An exposed tryptophan, a proline, and a spread of hydroxyl, amide and charged side chains make up this site on UPF0235 protein Metev_0115, from Methanosarcinaceae. The chemical problem is to cover the few nonpolar surfaces while offering partners to the polar groups that lose their water.

Target sequence: MSLEDAVRKSDNLVVIDISVTPNSKTINVPDNYNQWRNRIEVKLTQKAESGKANNQLIENFSEFFGVNKSSIKITSGEKSSQKSVSVKGLSYDDAVSILKSGLNDLNDL

Starting design, a helical minibinder of 82 residues: SLIERVENVIEQLEELFQKVEDEEAKRLVLSMINFFKNRLEYLKNLEANGESDEWTIEELEEDAKEAEEFIKEMMEELKKSQ

Structure prediction before any mutation:
Amino acid sequence: MSLEDAVRKSDNLVVIDISVTPNSKTINVPDNYNQWRNRIEVKLTQKAESGKANNQLIENFSEFFGVNKSSIKITSGEKSSQKSVSVKGLSYDDAVSILKSGLNDLNDL
Amino acid sequence: SLIERVENVIEQLEELFQKVEDEEAKRLVLSMINFFKNRLEYLKNLEANGESDEWTIEELEEDAKEAEEFIKEMMEELKKSQ
Repeated sequence: MSLEDAVRKSDNLVVIDISVTPNSKTINVPDNYNQWRNRIEVKLTQKAESGKANNQLIENFSEFFGVNKSSIKITSGEKSSQKSVSVKGLSYDDAVSILKSGLNDLNDL
Repeated sequence: SLIERVENVIEQLEELFQKVEDEEAKRLVLSMINFFKNRLEYLKNLEANGESDEWTIEELEEDAKEAEEFIKEMMEELKKSQ
């Protein structure tokens, strides 16, 4: 299992499988790839209530991919830490490339 | 408690990590350790703030059960290799 397997092409969009840790000390979008769950790990500072973490997730993916917030939708797991997110106007290859680049930058210790 | 269960899972996964020789299996076990360490920190933050979260508790109990079954199976396989 690899990062490529957490991303799928669907019609005019890509779908990314993620695992969210809310109420964290920092925002990390993306934070890591988790092989056990085959999901992109994400850390958010907002709480898992009243859509706060979900709104923060959408905003940070919008900034990370450089697309409008309206292009981003939670398609699965609205009330779950295991979510899927769709992104319009992004190719599969660009999504994978951008995710890999973002994760490599975080691995600088 | 769930915190104690998750702490125990992490300890067992760390023991398993030291015993497993296959590099792919080591990466898998490490990803499990990282997952549970993140969840443990989150649970401790909830407890410290007097908060609750409906997303996480039921999901994490099932995650811990799945990890415990995996650890049992892997430890049995390691014993067969002795």

Structures and outcomes are all computed, so each change in binding is a prediction rather than a measurement.

At the start, binder residues L28, M32, F35 and F36 of helix 2 gather around target W36. The binder's R39 and E59 supply hydrogen bonds, while its E51, D63 and E66 form salt bridges. Each candidate is made from, and compared with, the best design so far, the incumbent. Mutations are always in the binder, and target residues are labelled as such.

## Candidate 1: N34R

N34R, in helix 2, is predicted to be beneficial and is carried forward. Both side chains only graze target N32, so direct contact does not explain the gain. Nearby, binder N38 gains packing on target T21 and a hydrogen bond to target D31. Binder S31 trades hydrogen bonds with target N34 and W36 for one to the target Q35 backbone, and binder F35 leaves target R37.

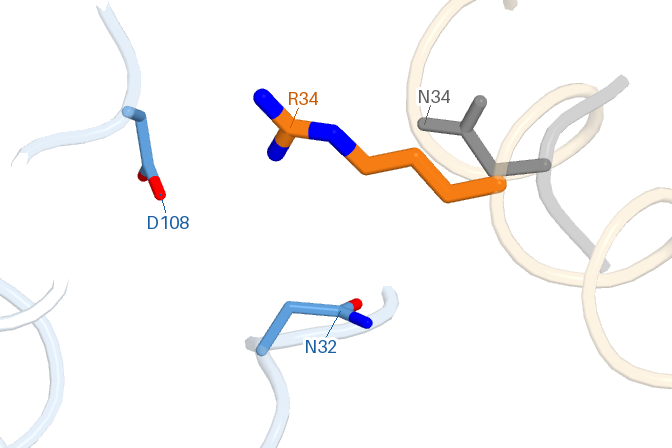
N34R near target N32 and D108, with the old side chain gray, the new one orange and target residues blue. These views use one predicted model apiece and draw its polar contacts as dashes; only those that persist from model to model count as bonds in the text.

## Candidate 2: F36Y

F36Y gives a large predicted loss, and the incumbent stays. Either ring at this helix 2 position rests on target W36, while binder N38 loses its packing on target T21. The added hydroxyl may be costly to bury, though the contacts do not account for so large an effect.

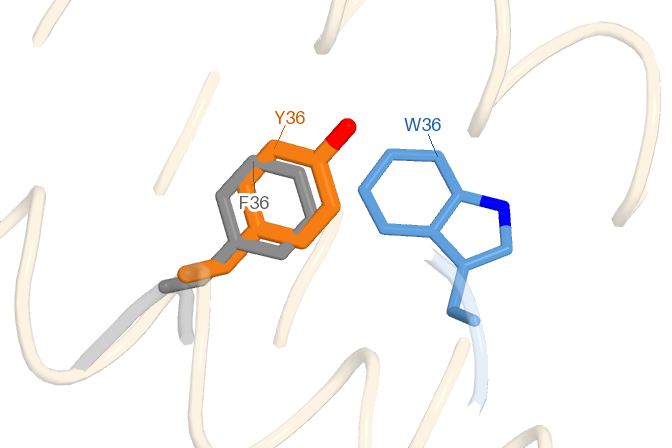
F36Y beside target W36.

## Candidate 3: N38D/N45R/W55E

N38D/N45R/W55E is expected to be a stronger binder and becomes the incumbent. In helix 2, D38 forms a salt bridge with target K43, although the former hydrogen bond to target D31 becomes a close approach of like charges. R45 keeps the hydrogen bond to the target N23 backbone and adds packing on target N23 and K25, despite the lysine's positive charge.

In helix 3, W55 lay against target P22, A48 and K79 through S81, whereas E55 hardly reaches target K79. The new helix 2 contacts may outweigh that lost packing, but no mutation is isolated.

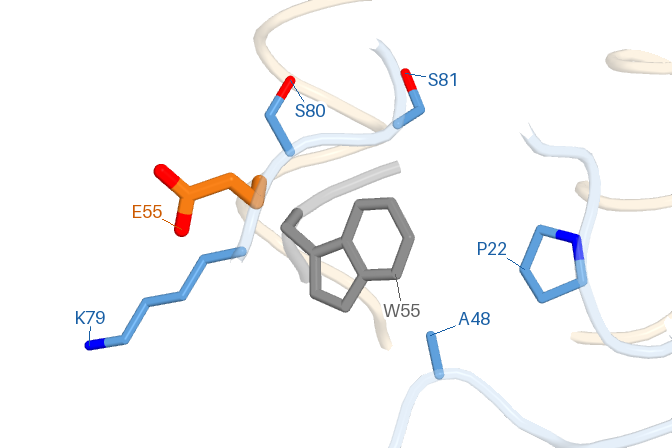
W55E with target P22, A48, K79, S80 and S81.

## Candidate 4: Y42F

Y42F, in helix 2, is predicted to be neutral and is not adopted. Phenylalanine still covers target P22 and N23 and also meets target T21, while hydrogen bonds shift elsewhere. The ring appears to matter more here than its hydroxyl.

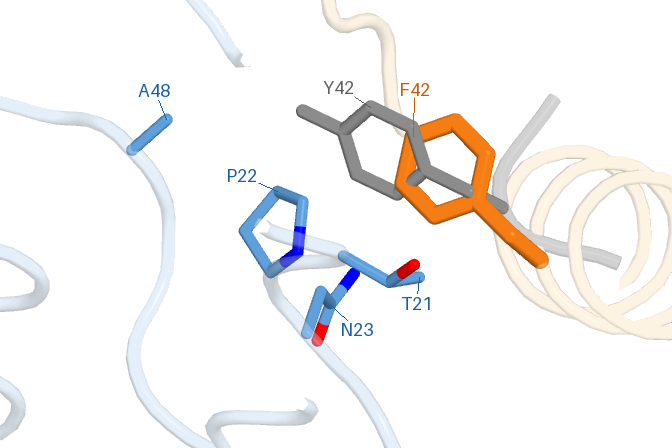
Y42F with target T21, P22, N23 and A48.

## Candidate 5: R34M/R39F/E59Y

By the score, R34M/R39F/E59Y is far inferior, so the incumbent stands. R39, in helix 2, hydrogen-bonded to target S19, T21 and S81, and E59, in helix 3, to target S80 and S81. Their aromatic replacements merely lean on target S81 and S80, respectively. M34 has no lasting contact, and binder S31 loses its hold on target N34 and Q35. Leaving the target's hydroxyls without partners is a plausible cause.

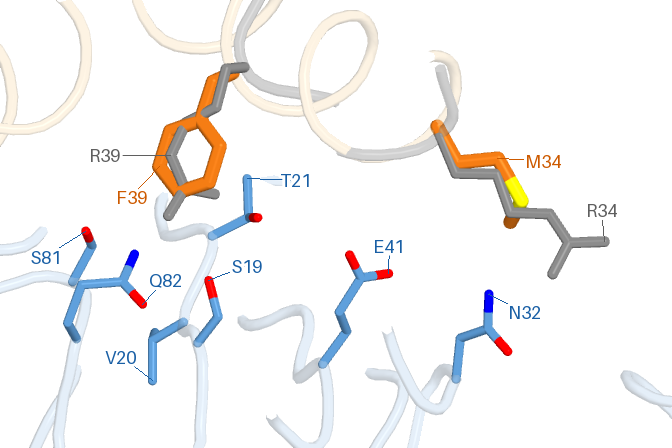
R39F and R34M with target residues including S19, T21, N32 and S81.

## Candidate 6: R27Y/M32L/Y42R/E66Y

R27Y/M32L/Y42R/E66Y is predicted to be strongly deleterious and is set aside. The variant cannot be placed reliably on the target, so its contacts are unknown. In the incumbent, R27 brushes target Q35, M32 sits on target W36, Y42 covers target P22 and N23, and E66 pairs with target R37. Disturbing several patches together may be too much.

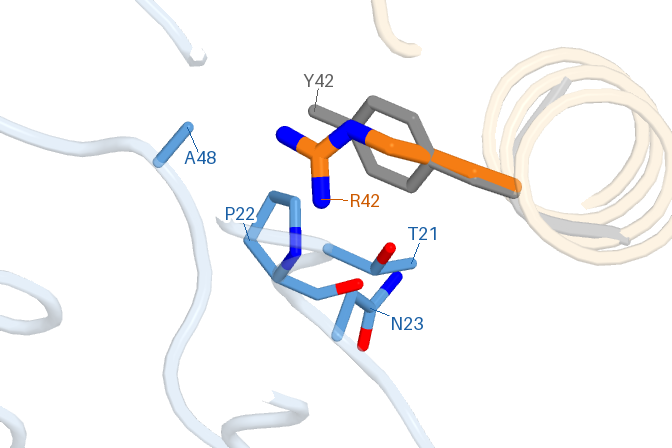
Y42R, with the variant laid onto the incumbent's pose, near target T21, P22, N23 and A48.

## Candidate 7: E51D

E51D leaves predicted binding essentially unchanged, and E51 is retained. From the loop between helices 2 and 3, the shorter acid still makes the salt bridge to target K47 but no longer packs against it. That packing seems to be worth little.

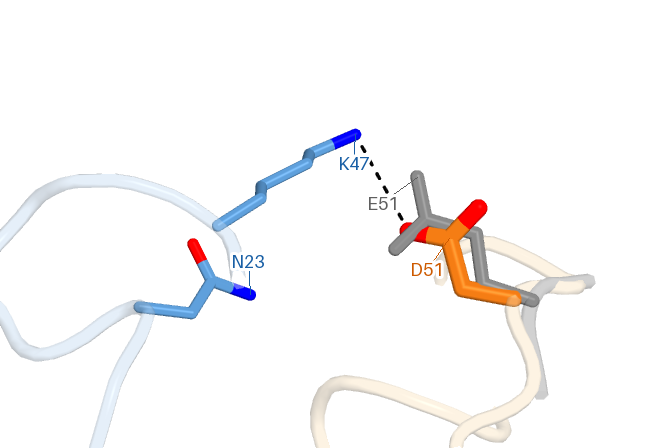
E51D with target N23 and K47.

## Candidate 8: M32N/R45E/E55P

A much weaker binder is expected from M32N/R45E/E55P, which is dropped. Binder N32 still touches target W36 and adds a hydrogen bond to target R37, but binder F35 and F36 both come off the tryptophan as binder F70 meets it. E45 gives up arginine's hydrogen bond to target N23 and its packing on target K25. P55, like E55, only skims target K79.

A polar amide may disrupt the nonpolar cluster, and proline may strain helix 3. These effects cannot be separated from the losses at position 45.

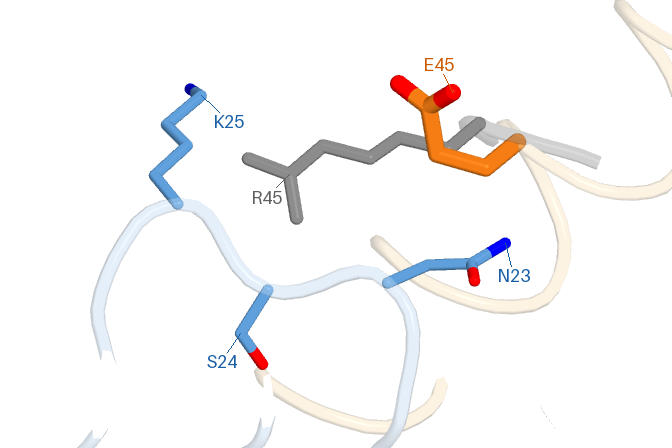
R45E with target N23, S24 and K25.

## Candidate 9: V9I/L28V/E61R

V9I/L28V/E61R is level with the incumbent by the score and does not replace it. Positions 9, in helix 1, and 61, in helix 3, have no persistent target contact before or after. The smaller V28 keeps target W36 but loses target Q35, while binder A67 gains packing on the tryptophan, perhaps in compensation.

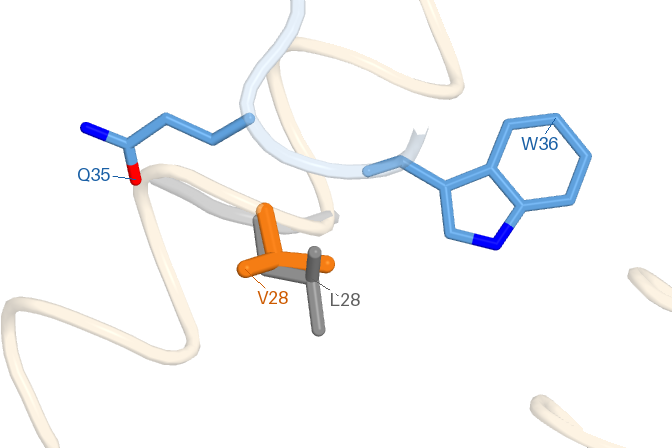
L28V with target Q35 and W36.

## Candidate 10: L28I/T56M/E66D/E69Q

L28I/T56M/E66D/E69Q brings a predicted gain and is the new incumbent. In helix 3, T56 scarcely reached target S81, whereas the longer, flexible M56 lies against target P22 and S81. I28 preserves contact with target Q35 and W36, D66 preserves the salt bridge to target R37, and position 69 stays out of the interface.

Binder R39 also gains a hydrogen bond to the target V20 backbone, and binder E51 loses its packing on target K47. Methionine covering the proline is an attractive explanation, though untested alone.

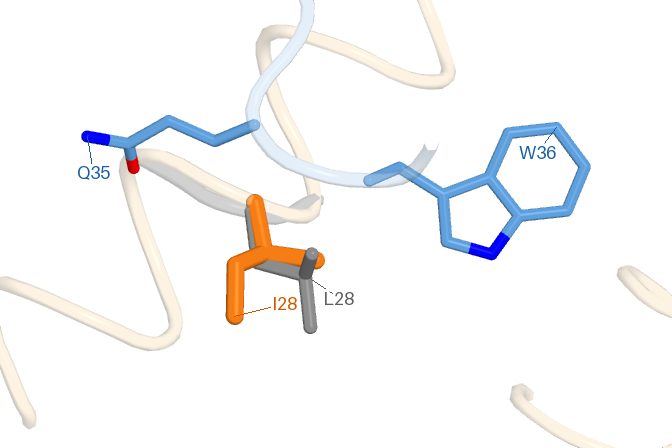
L28I with target Q35 and W36.

## Candidate 11: F36Y/E41N/E51W

The predicted loss for F36Y/E41N/E51W is large, and the incumbent holds. Y36 remains on target W36, N41 in helix 2 loses a faint contact with target K25, and W51 replaces the salt bridge to target K47 with packing. F36Y was strongly deleterious by the score on its own, so it could suffice here.

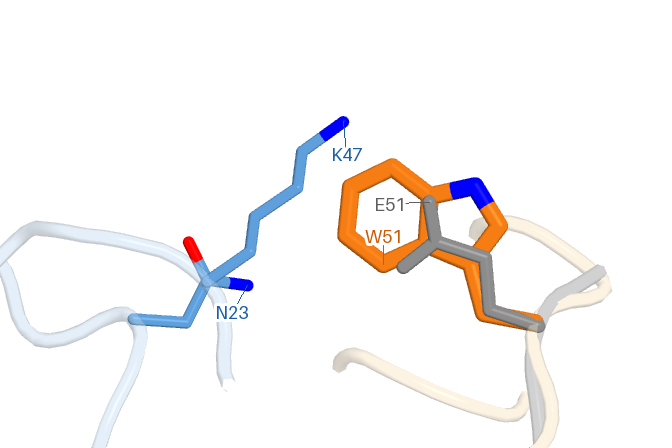
E51W with target N23 and K47.

## Candidate 12: R34T

R34T is predicted to be neutral, so arginine stays. Threonine makes the same glancing contact with target N32. The earlier benefit of N34R therefore seems not to require a long, positive side chain, at least in this background.

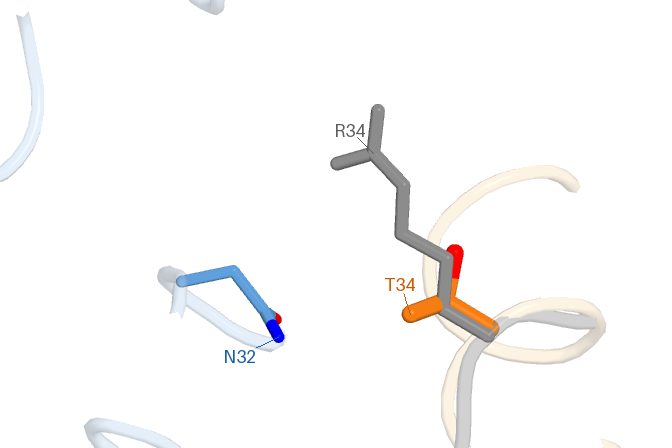
R34T beside target N32.

## Candidate 13: E51L

Neither gain nor loss is predicted for E51L, and it is not kept. Leucine forfeits the salt bridge to target K47 and finds no other steady partner. This loop ion pair appears dispensable, possibly because water competes well for both charges.

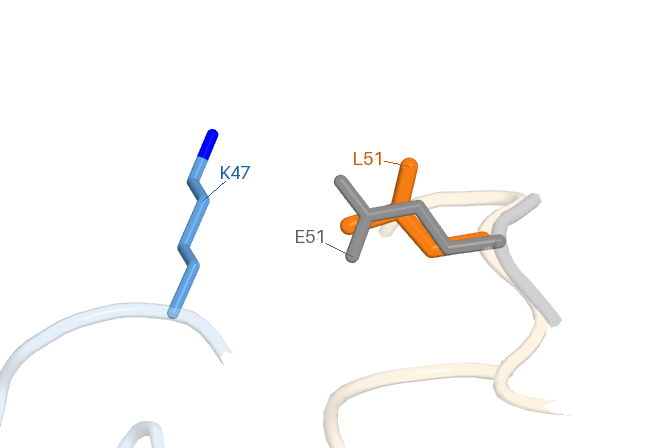
E51L beside target K47.

## Candidate 14: M32Y/F35T/R39L

M32Y/F35T/R39L is expected to be a far weaker binder and is discarded. No dependable pose emerges, so only the old contacts can be read. M32 and F35 lay on target W36, and R39 bonded to target S19, T21, S81 and the V20 backbone. Leucine's side chain cannot make those bonds, and threonine offers less nonpolar surface than phenylalanine, so both patches probably suffer.

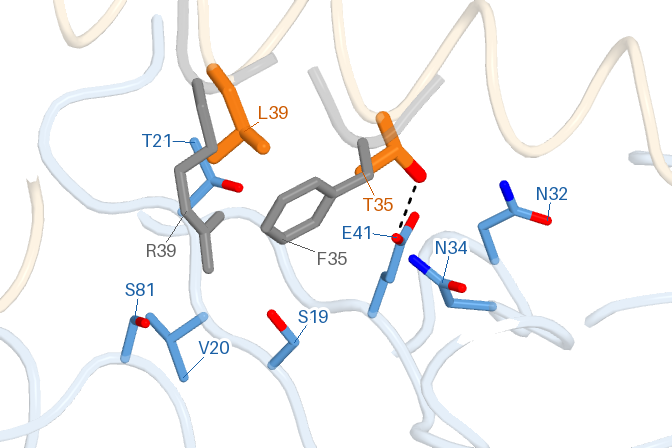
F35T and R39L with target residues including S19, V20, T21, N34 and S81.

## Candidate 15: R27G/M32I/R34A/E51K

R27G/M32I/R34A/E51K is inferior by the score, leaving the incumbent in place. K51 puts a positive charge beside target K47, where a salt bridge was. I32 still meets target W36, G27 stays marginal to target Q35, and A34 loses a light touch on target N32. Repulsion may cost more than simply removing the ion pair, and glycine may also loosen helix 2.

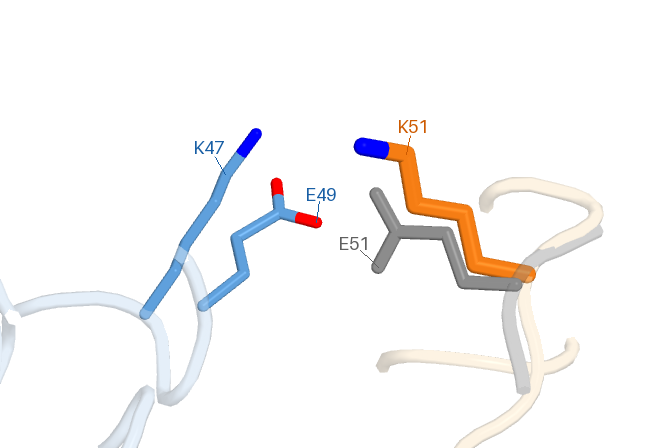
E51K with target K47 and E49.

## Candidate 16: R27K/E41N/A67T

R27K/E41N/A67T is predicted to be highly deleterious and is not carried forward. K27 gains packing on target Q35, but N41 loses its slight contact with target K25, and T67 in helix 3 only skims target W36, where alanine packed. Binder D66 loses its salt bridge to target R37, and binder R39 its bond to the target V20 backbone.

The branched threonine may fit poorly beside the tryptophan. However, both candidates carrying E41N show large predicted losses, so that mutation remains a suspect too.

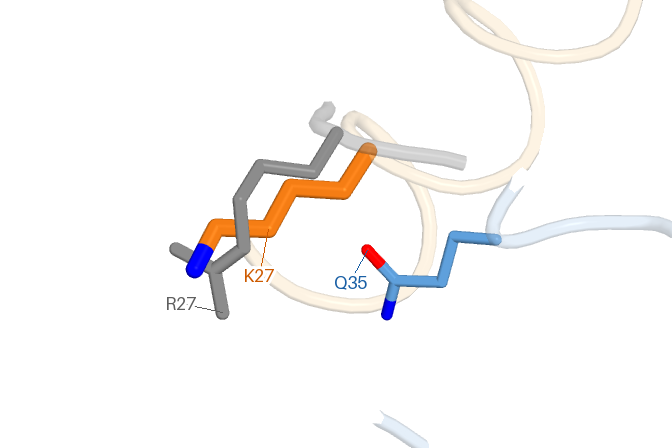
R27K beside target Q35.

## The final design

Candidate 10 is the overall best, carrying L28I/N34R/N38D/N45R/W55E/T56M/E66D/E69Q. It is far superior to the start by the score, and its interface is predicted with confidence.

Final sequence: SLIERVENVIEQLEELFQKVEDEEAKRIVLSMIRFFKDRLEYLKRLEANGESDEEMIEELEEDAKDAEQFIKEMMEELKKSQ

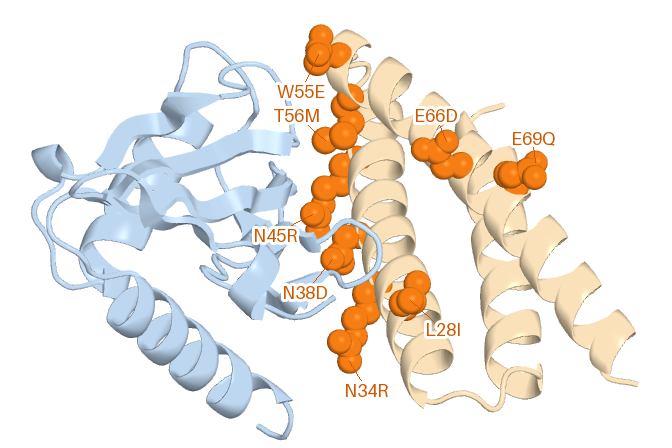
The final complex, with the target pale blue, the binder pale orange and side chains that differ from the start as orange spheres.

## What the predictions favor

The predictions favor a nonpolar cradle for target W36, built from an aliphatic residue at binder position 28, M32, F35, F36 and a small A67. Beside it they favor hydrogen-bonding side chains, with binder R39 serving target S19, V20, T21 and S81, and binder E59 serving target S80 and S81. Around target P22 and N23, the preferred design has an aromatic ring at position 42, with R45 and M56. Acids at binder positions 63 and 66 pair with target R37, and one at 38 with target K43. Positions 34 and 51 tolerate some variety.

The clearest thing to avoid is tyrosine at binder position 36. Evidence from combined mutations, which is less certain, also argues against nonpolar or aromatic replacements for R39 and E59, polar residues in the cradle, asparagine at 41, proline or glycine in the helices, and a positive charge facing target K47.